# Fitting an antibody to a Bacillaceae DUF2521 protein

A methionine on a target helix, flanked by two histidines, is the landmark of this site: both chains of the starting antibody Fv reach it. The target is a DUF2521 domain-containing protein from Bacillaceae, possibly just one domain of it.

Target sequence: MNVITTFEDRRRKKQWNFERQVLRKLSLSKIRGYIHMHFPSVFEKHQKLGSSFAEDACIDFAIDAYLLGAEFSRFGYYGETEVLVRRRCQEEYNEQINHLYDQLSGWLFKYEQDDHFFALCESFILFWWEKGFQEGEKRYRMKLN

Starting design: VH: EVQLQESGPSLVKPSQTLSLTCSVTGDSAGAFVLSWIRKFPGNKLEYMGYIYEMSVRQYHPSLKSRISITRDTSKNQYYLQLNSVTTEDTATYYCASMDKHVWGAGTTVTVSS VL: DIVLTQSPATLSVTPGDSVSLSCRASQSGMSSSHWYQQKSHESPRLLIKYAKRTNSGIPSRFSGSGSGTDFTLSINSVETEDFGMYFCQQHIKEANTFGGGTKLEIK

Predicted starting complex, target first:
């Protein structure tokens, strides 16, 4: 039985191949370890039902940030600083931070405002964005030379 | 409900390897990060490093060349090895899970001739 | 890299006094900031997590505040059981660091 593939899937194949290659360097175990060190007590016993969802959400946000950094890494390869490259995707980058914060604060603090925890979410997204950026830039160097 | 207990020698000679064991008992279900922390004479704490699961490790940069943190799941134990010790490695050593807020009782190690 | 400077190094007080302990980070930023207590012959005990959130089972006389690089642990009406060492701790990126500690002692 043949797998039915849409034209949109084929049109996006080039991006999927790049993303799969950079994702091969991303370890779920490393993401989980970072989550537990960066957000201690996030999965406390009294939030046990939500703790599995919270960890899975953090993994998804880490992967999304990593892929966003990798997507824009070609500009770093061409000489732009990480700060300048992040400005090119600033809206989506900020959206990821806001979504992570909204998700975690809802589960942990019942949406109570917490500027310190918001900064923690910023550092989480930045960390994985930088990892993706570095890996994507490395792949451009290997492919072009 | 997780309990941690350190064990190992209380005296080690300079240039030798310090080897400690952290034994885990109680409900250790789910993933957690096992950390090693030491307290020097003078009450200064140093975070030495951690292991998550079997292979994800992070070490303090000043220790990176001589530290190893490992796990044996069949024995429910974690290990610290610190190579080429000097008298400056004299400390009380703790294993801890920072995310579960559990610390071992600590074990004091003296490095002396 | 990241240095946490705690002040004062020693704080001598009478039970009933209210005190503030300072922790200053060498990097501004986006770090988890926590406070631990260690009494003589005991393991460290988490008091405050995420700068201002009291850990379960901690007396209400303990509170935390601060942001950016400056964090404070406050003890309202010190009790005799509160004497000991206090440490701030932060995780930023992949680094974990403890402050130098503040010793709270009886006058």
């Amino acid at each position: 039985m043949n797998v039915i593939t849409t034209f949109e899937d084929r049109r996006r194949k080039k991006q999927w191949n790049f993303e799969r290659q950079v994702l091969r360097k991303l370890s779920l175990s490393k993401i989980r370890g970072y989550i537990h060190m960066h957000f201690p007590s996030v999965f406390e016993k009294h939030q046990k039902l939500g703790s599995s969802f919270a960890e899975d959400a953090c993994i998804d946000f880490a992967i999304d940030a990593y892929l966003l950094g990798a997507e824009f890494s070609r500009f770093g390869y061409y000489g732009e600083t990480e700060v300048l490259v992040r400005r090119r995707c600033q809206e989506e980058y900020n959206e990821q931070i806001n979504h992570l914060y909204d998700q975690l604060s809802g589960w942990l603090f019942k949406y109570e405002q917490d500027d310190h925890f918001f900064a923690l979410c910023e550092s989480f997204i930045l960390f994985w964005w930088e990892k993706g950026f570095q890996e994507g830039e490395k792949r451009y160097r290997m492919k072009l030379n | 409900e997780v309990q941690l207990q350190e064990s190992g020698p209380s005296l080690v000679k300079p240039s030798q390897t310090l080897s400690l064991t952290c034994s885990v008992t109680g409900d250790s279900a789910g993933a957690f990060v096992l950390s090693w922390i030491r307290k020097f004479p003078g009450n200064k704490l140093e975070y030495m490093g951690y292991i998550y699961e079997m292979s994800v490790r992070q070490y303090h940069p000043s220790l990176k060349s001589r530290i190893s943190i490992t796990r044996d799941t069949s024995k429910n134990q974690y290990y610290l090895q610190l190579n080429s010790v000097t008298t400056e490695d004299t400390a009380t050593y703790y294993c801890a899970s920072m995310d579960k807020h559990v610390w071992g009782a600590g074990t004091t190690v003296t490095v002396s001739s | 890299d990241i240095v946490l400077t705690q002040s004062p190094a020693t704080l001598s007080v009478t039970p009933g006094d209210s005190v503030s302990l300072s922790c200053r980070a060498s990097q501004s930023g986006m770090s988890s900031s926590h406070w631990y207590q260690q009494k003589s012959h005991e393991s460290p005990r988490l008091l405050i997590k995420y700068a201002k959130r009291t850990n379960s089972g901690i007396p209400s006389r303990f509170s935390g505040s601060g942001s950016g690089t400056d964090f404070t642990l406050s003890i309202n009406s010190v009790e005799t059981e509160d004497f000991g060492m206090y440490f701030c701790q932060q995780h930023i990126k992949e680094a974990n660091t403890f402050g130098g500690g503040t010793k709270l002692e009886i006058k």

All structures and all changes in affinity described here are computational estimates, not measurements. Numbering runs sequentially along each chain, without an antibody numbering scheme. Each mutant is built from, and compared with, the best design so far.

## Mutant 1

Problem: Heavy-chain Asp99 hydrogen-bonds to target His36 and touches Pro40. Light-chain His91 contacts target Tyr34 and Met37 and hydrogen-bonds to His38. What follows from heavy-chain p.Asp99Asn with light-chain p.His91Ala?

Solution: Predicted affinity falls sharply, and no reliable complex emerges. Losing the well-connected histidine ring is a plausible cause, though neither mutation is isolated.

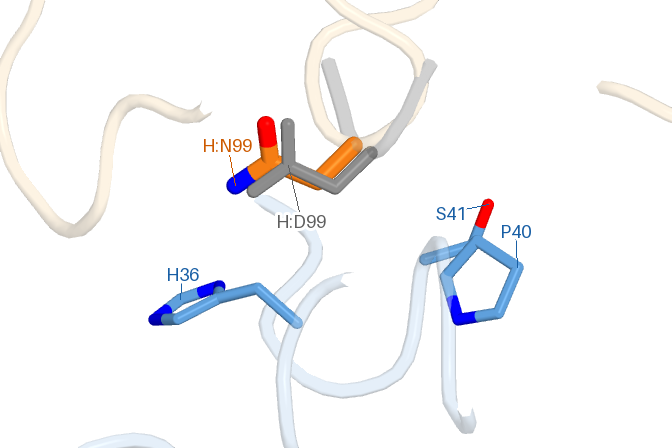
Heavy-chain p.Asp99Asn, overlaid on the earlier pose near target His36, Pro40 and Ser41, with the old side chain gray, the new orange and target residues blue. In every panel, a dashed line is a polar contact in that particular model; only those that persist from model to model count as bonds in the text.

## Mutant 2

Problem: Heavy-chain Met98 grazes target Pro40, and its neighbor Asp99 bonds to target His36. How does heavy-chain p.Met98Leu/p.Asp99Asn fare?

Solution: Again predicted affinity decreases steeply, with no trustworthy placement. Branched leucine may disturb CDR-H3, but the asparagine could also contribute here.

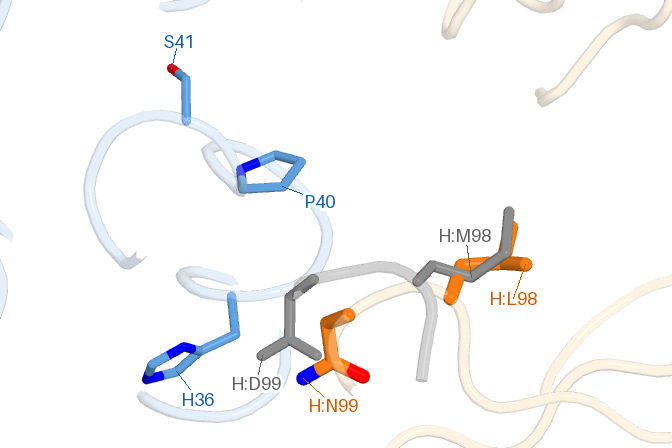
Heavy-chain p.Met98Leu/p.Asp99Asn near target His36, Pro40 and Ser41.

## Mutant 3

Problem: Heavy-chain Val56 touches target Ser29 and Lys30. Light-chain His91 bonds to target His38, while light-chain Ile92 has no lasting contact. What about heavy-chain p.Val56Tyr with light-chain p.His91Ala/p.Ile92Phe?

Solution: Predicted affinity decreases. Tyr56 keeps valine's partners and Phe92 finds none. Ala91 only brushes target Met37, so the missing ring and hydrogen bond probably account for the loss.

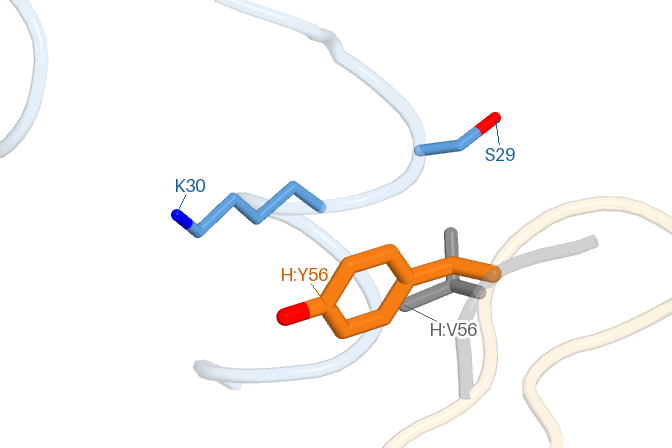
Heavy-chain p.Val56Tyr beside target Ser29 and Lys30.

## Mutant 4

Problem: Heavy-chain Val56 rests against target Ser29 and Lys30; light-chain Asn55 has no regular partner. What does heavy-chain p.Val56Tyr do with light-chain p.Asn55Glu?

Solution: Predicted affinity rises, and both mutations are kept. Tyr56 has the same partners and Glu55 has none. Elsewhere, heavy-chain Tyr50 reaches target Gly33, and light-chain Glu94 forms a salt bridge with target Lys30, suggesting a better-seated interface.

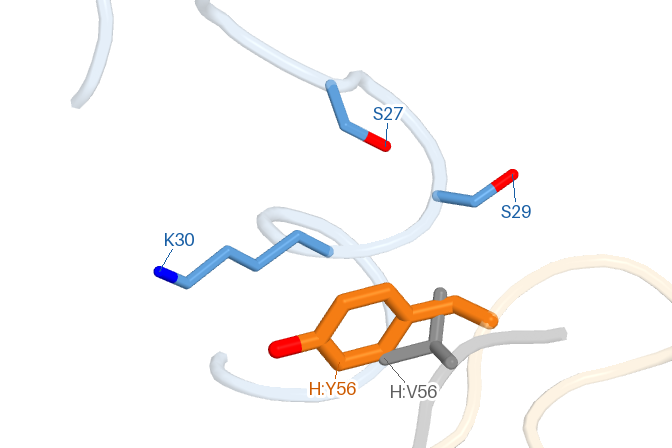
Heavy-chain p.Val56Tyr beside target Ser27, Ser29 and Lys30.

## Mutant 5

Problem: Heavy-chain Tyr56 covers target Ser29 and Lys30. Light-chain Lys52 touches target His116, light-chain His91 meets target Tyr34, Met37 and His38, and light-chain Ser33 lacks a partner. How does heavy-chain p.Tyr56Ser with light-chain p.Ser33Leu/p.Lys52Ser/p.His91Ala compare?

Solution: The mutant cannot be placed reliably, and predicted affinity falls a long way. Shrinking several contacting side chains probably removes too much surface.

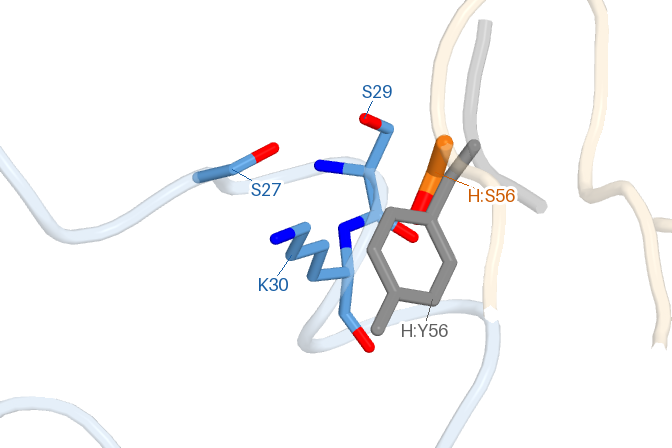
Heavy-chain p.Tyr56Ser beside target Ser27, Ser29 and Lys30.

## Mutant 6

Problem: Light-chain Gly29 and Ser31 skim target Ala119 and Leu120, respectively, and heavy-chain Tyr56 meets target Ser29 and Lys30. What comes of heavy-chain p.Tyr56Phe with light-chain p.Gly29Ala/p.Ser31Gln?

Solution: Predicted affinity decreases greatly. Phe56 keeps its partners, Ala29 has none, and Gln31 makes only glancing contacts. Target Glu44 gains a hydrogen bond from heavy-chain His101 but also lies near light-chain Glu55. Repulsion may contribute, though the contacts hardly explain so large a loss.

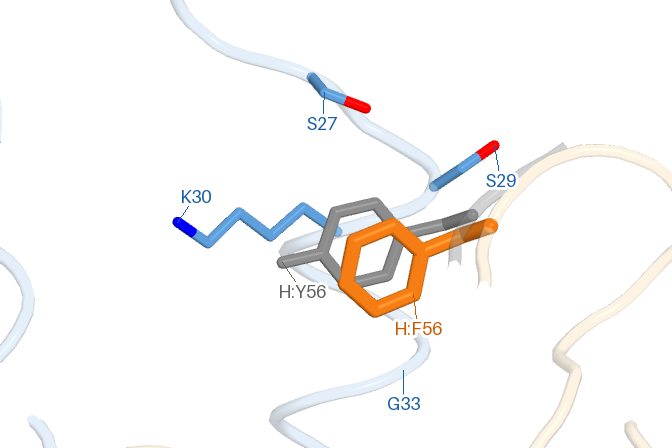
Heavy-chain p.Tyr56Phe near target Ser29, Lys30 and Gly33.

## Mutant 7

Problem: In light-chain CDR-L3, Ile92 makes no lasting contact and Asn96 just reaches target Met37. What is the effect of light-chain p.Ile92Phe/p.Asn96Pro?

Solution: Predicted affinity falls steeply, leaving no credible binding mode. Proline restricts the backbone and may distort the loop carrying light-chain His91.

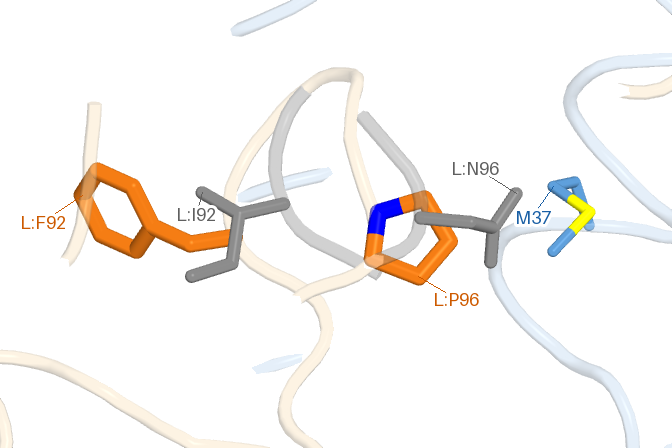
Light-chain p.Ile92Phe/p.Asn96Pro near target Met37.

## Mutant 8

Problem: Heavy-chain Tyr52 lies against target Ser29, Arg32 and Gly33. Light-chain Arg53 contacts target Phe109 and forms a salt bridge with Asp114. How does heavy-chain p.Tyr52Phe with light-chain p.Arg53Lys perform?

Solution: Conservative as both are, predicted affinity decreases sharply and placement becomes uncertain. The tyrosine hydroxyl may matter, or arginine's flat guanidinium group may suit its aromatic and acidic partners better than lysine's amine.

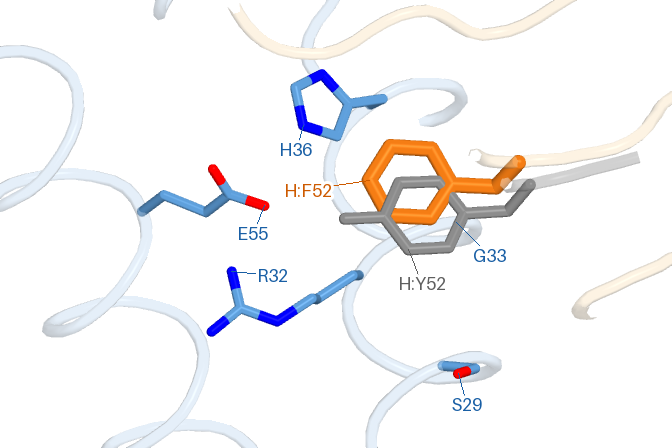
Heavy-chain p.Tyr52Phe, overlaid on the earlier pose near target Ser29, Arg32, Gly33 and His36.

## Mutant 9

Problem: Light-chain Tyr50 contacts target Phe117 and Leu120 and bonds to the Pro40 backbone. Light-chain Arg53 pairs with target Asp114, and light-chain Glu94 with target Lys30 and Lys131. Heavy-chain Met98 brushes target Met37 and Pro40. What about heavy-chain p.Met98Leu with light-chain p.Tyr50Ala/p.Arg53Lys/p.Glu94Gly?

Solution: No dependable complex results, and predicted affinity falls heavily. Removing an aromatic anchor and an acidic group together probably costs both packing and charge pairing.

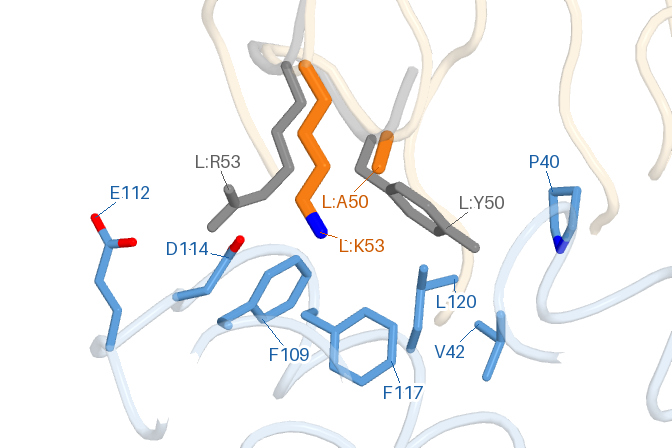
Light-chain p.Tyr50Ala/p.Arg53Lys, overlaid on the earlier pose near target Pro40, Phe109, Asp114, Phe117 and Leu120.

## Mutant 10

Problem: Heavy-chain Asp99 bonds to target His36 and, backbone to backbone, to Ser41. Heavy-chain Glu53 and Met54 and light-chain Ile92 lack steady partners. What happens with heavy-chain p.Glu53Asp/p.Met54Glu/p.Asp99Asn and light-chain p.Ile92Phe?

Solution: Predicted affinity increases, and all four mutations carry forward. Asp53 hydrogen-bonds to target Ser29, perhaps because a shorter side chain positions the carboxylate better. Asn99 touches target His36 without those bonds, while Glu54 and Phe92 find no partner. Heavy-chain Tyr56 gains target Gly33, but heavy-chain Val33, Tyr47 and Tyr50 lose contacts. Asn99 and Phe92, both seen in earlier losses, are evidently tolerated in this combination.

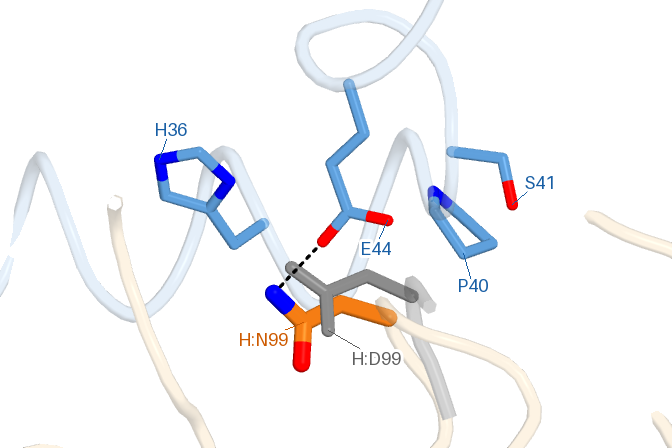
Heavy-chain p.Asp99Asn near target His36, Pro40, Ser41 and Glu44.

## Mutant 11

Problem: Heavy-chain Val33 contacts target Met37, which light-chain Asn96 only skims. The backbone of light-chain Ser31 bonds to target His116. How does heavy-chain p.Val33Leu with light-chain p.Ser31Thr/p.Asn96Leu compare?

Solution: Predicted affinity rises, making this the best design so far. Both leucines meet target Met37, and Thr31 lies against target His38 and Leu120. Heavy-chain Tyr56 gains target Tyr34, heavy-chain Asn99 bonds to target Ser41, and light-chain Tyr50 reaches target Val42, while light-chain Met30 loses its contacts. Better nonpolar enclosure of the target methionine is a likely contributor.

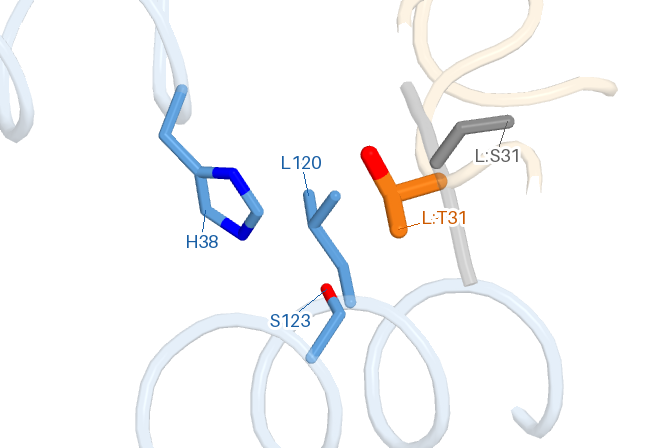
Light-chain p.Ser31Thr near target His38, Leu120 and Ser123.

## Mutant 12

Problem: Neither heavy-chain Phe32 nor light-chain Met30 now touches the target consistently. What follows from heavy-chain p.Phe32Asp with light-chain p.Met30Gln?

Solution: There is a large decrease in predicted affinity, with no reliable placement. Target contacts do not explain it; these nonpolar residues may support their own loops.

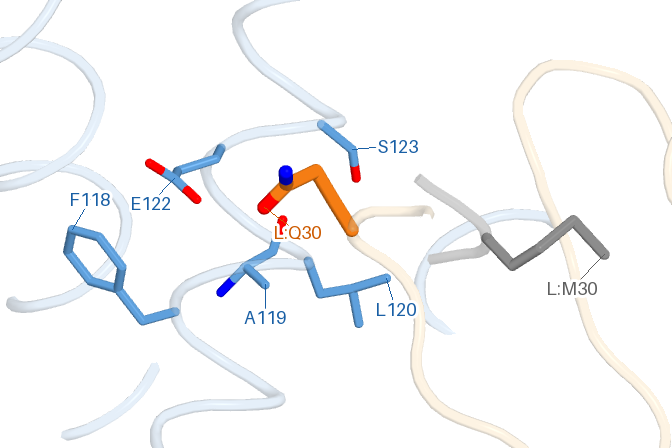
Light-chain p.Met30Gln, overlaid on the earlier pose near target Ala119, Leu120, Glu122 and Ser123.

## Mutant 13

Problem: Heavy-chain Ala31 touches target His36, and light-chain Ser32 grazes target His116 and Leu120. What does heavy-chain p.Ala31Asn with light-chain p.Ser32His do?

Solution: Predicted affinity falls. His32 contacts target Leu120 and His38, bonding to the latter's backbone, but Asn31 loses target His36. Heavy-chain Tyr52 trades target Ser29 for His36, and heavy-chain Asn99 loses target His36 and its backbone pairing with Ser41. The heavy-chain losses seem to outweigh the gain.

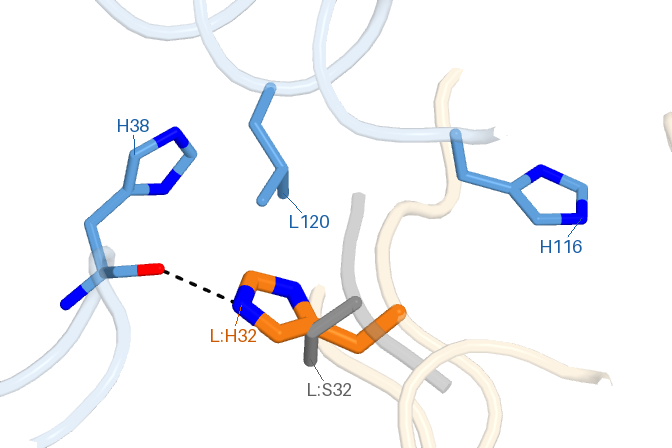
Light-chain p.Ser32His near target His38, His116 and Leu120.

## Mutant 14

Problem: Light-chain Glu94 lies against target Tyr34 and Phe127, heavy-chain Met98 skims target Pro40, and light-chain Met30 has no lasting partner. How does heavy-chain p.Met98Leu with light-chain p.Met30Gln/p.Glu94Phe fare?

Solution: Predicted affinity decreases steeply, and the complex is unresolved. Phenylalanine may fit poorly near the target's lysines, but both methionine mutations also appear in earlier losses, so the cause stays open.

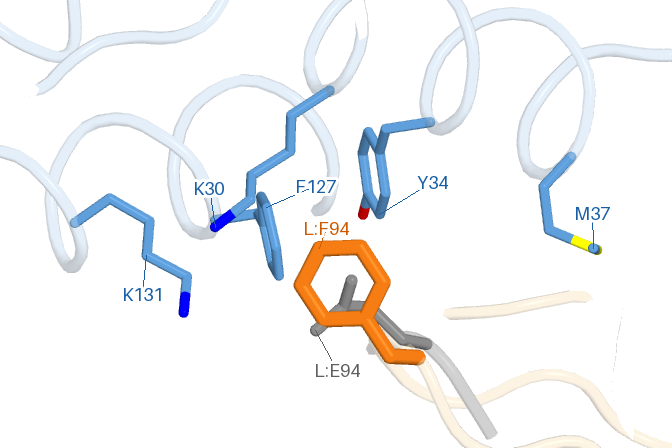
Light-chain p.Glu94Phe near target Lys30, Tyr34, Phe127 and Lys131.

## The final design

Mutant 11 is the best overall, with a confidently modelled interface and a large increase in predicted affinity over the start. It carries heavy-chain p.Val33Leu/p.Glu53Asp/p.Met54Glu/p.Val56Tyr/p.Asp99Asn and light-chain p.Ser31Thr/p.Asn55Glu/p.Ile92Phe/p.Asn96Leu.

Final sequence: VH: EVQLQESGPSLVKPSQTLSLTCSVTGDSAGAFLLSWIRKFPGNKLEYMGYIYDESYRQYHPSLKSRISITRDTSKNQYYLQLNSVTTEDTATYYCASMNKHVWGAGTTVTVSS VL: DIVLTQSPATLSVTPGDSVSLSCRASQSGMTSSHWYQQKSHESPRLLIKYAKRTESGIPSRFSGSGSGTDFTLSINSVETEDFGMYFCQQHFKEALTFGGGTKLEIK

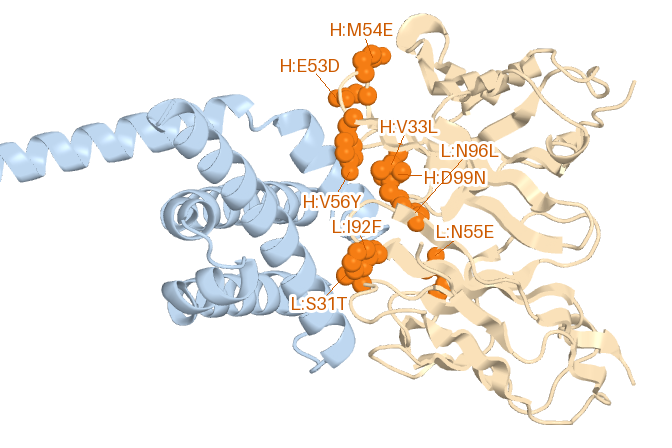
The whole final complex, with the target pale blue, the binder pale orange and side chains that differ from the start as orange spheres.

## What the predictions favor

Because mutations always come in groups, individual preferences are inferences.

Around target Met37, the predictions favor nonpolar packing from heavy-chain Leu33 and Tyr50 and light-chain Leu96, with light-chain His91 bonding to neighboring target His38. Along target Ser29 to Tyr34, they favor heavy-chain tyrosines at 52 and 56 and a short hydrogen-bond acceptor at 53.

The target's Pro40 loop suits a ring that also hydrogen-bonds: light-chain Tyr50, which extends to target Phe117 and Leu120. Heavy-chain Asn99 and His101 bond to target Ser41. At the edges, light-chain Arg53 pairs with target Glu112 and Asp114, and light-chain Lys93 with target Glu130, while light-chain Glu94 meets target Tyr34 and Phe127. Small side chains suit heavy-chain 31 and light-chain 31 and 32.

The predictions argue against trimming light-chain Tyr50 or His91, or placing proline at light-chain 96. Every mutant replacing heavy-chain Phe32 or Met98, or light-chain Met30, Arg53 or Glu94, also loses predicted affinity, so neither sparse contact nor chemical similarity marks a substitution as safe.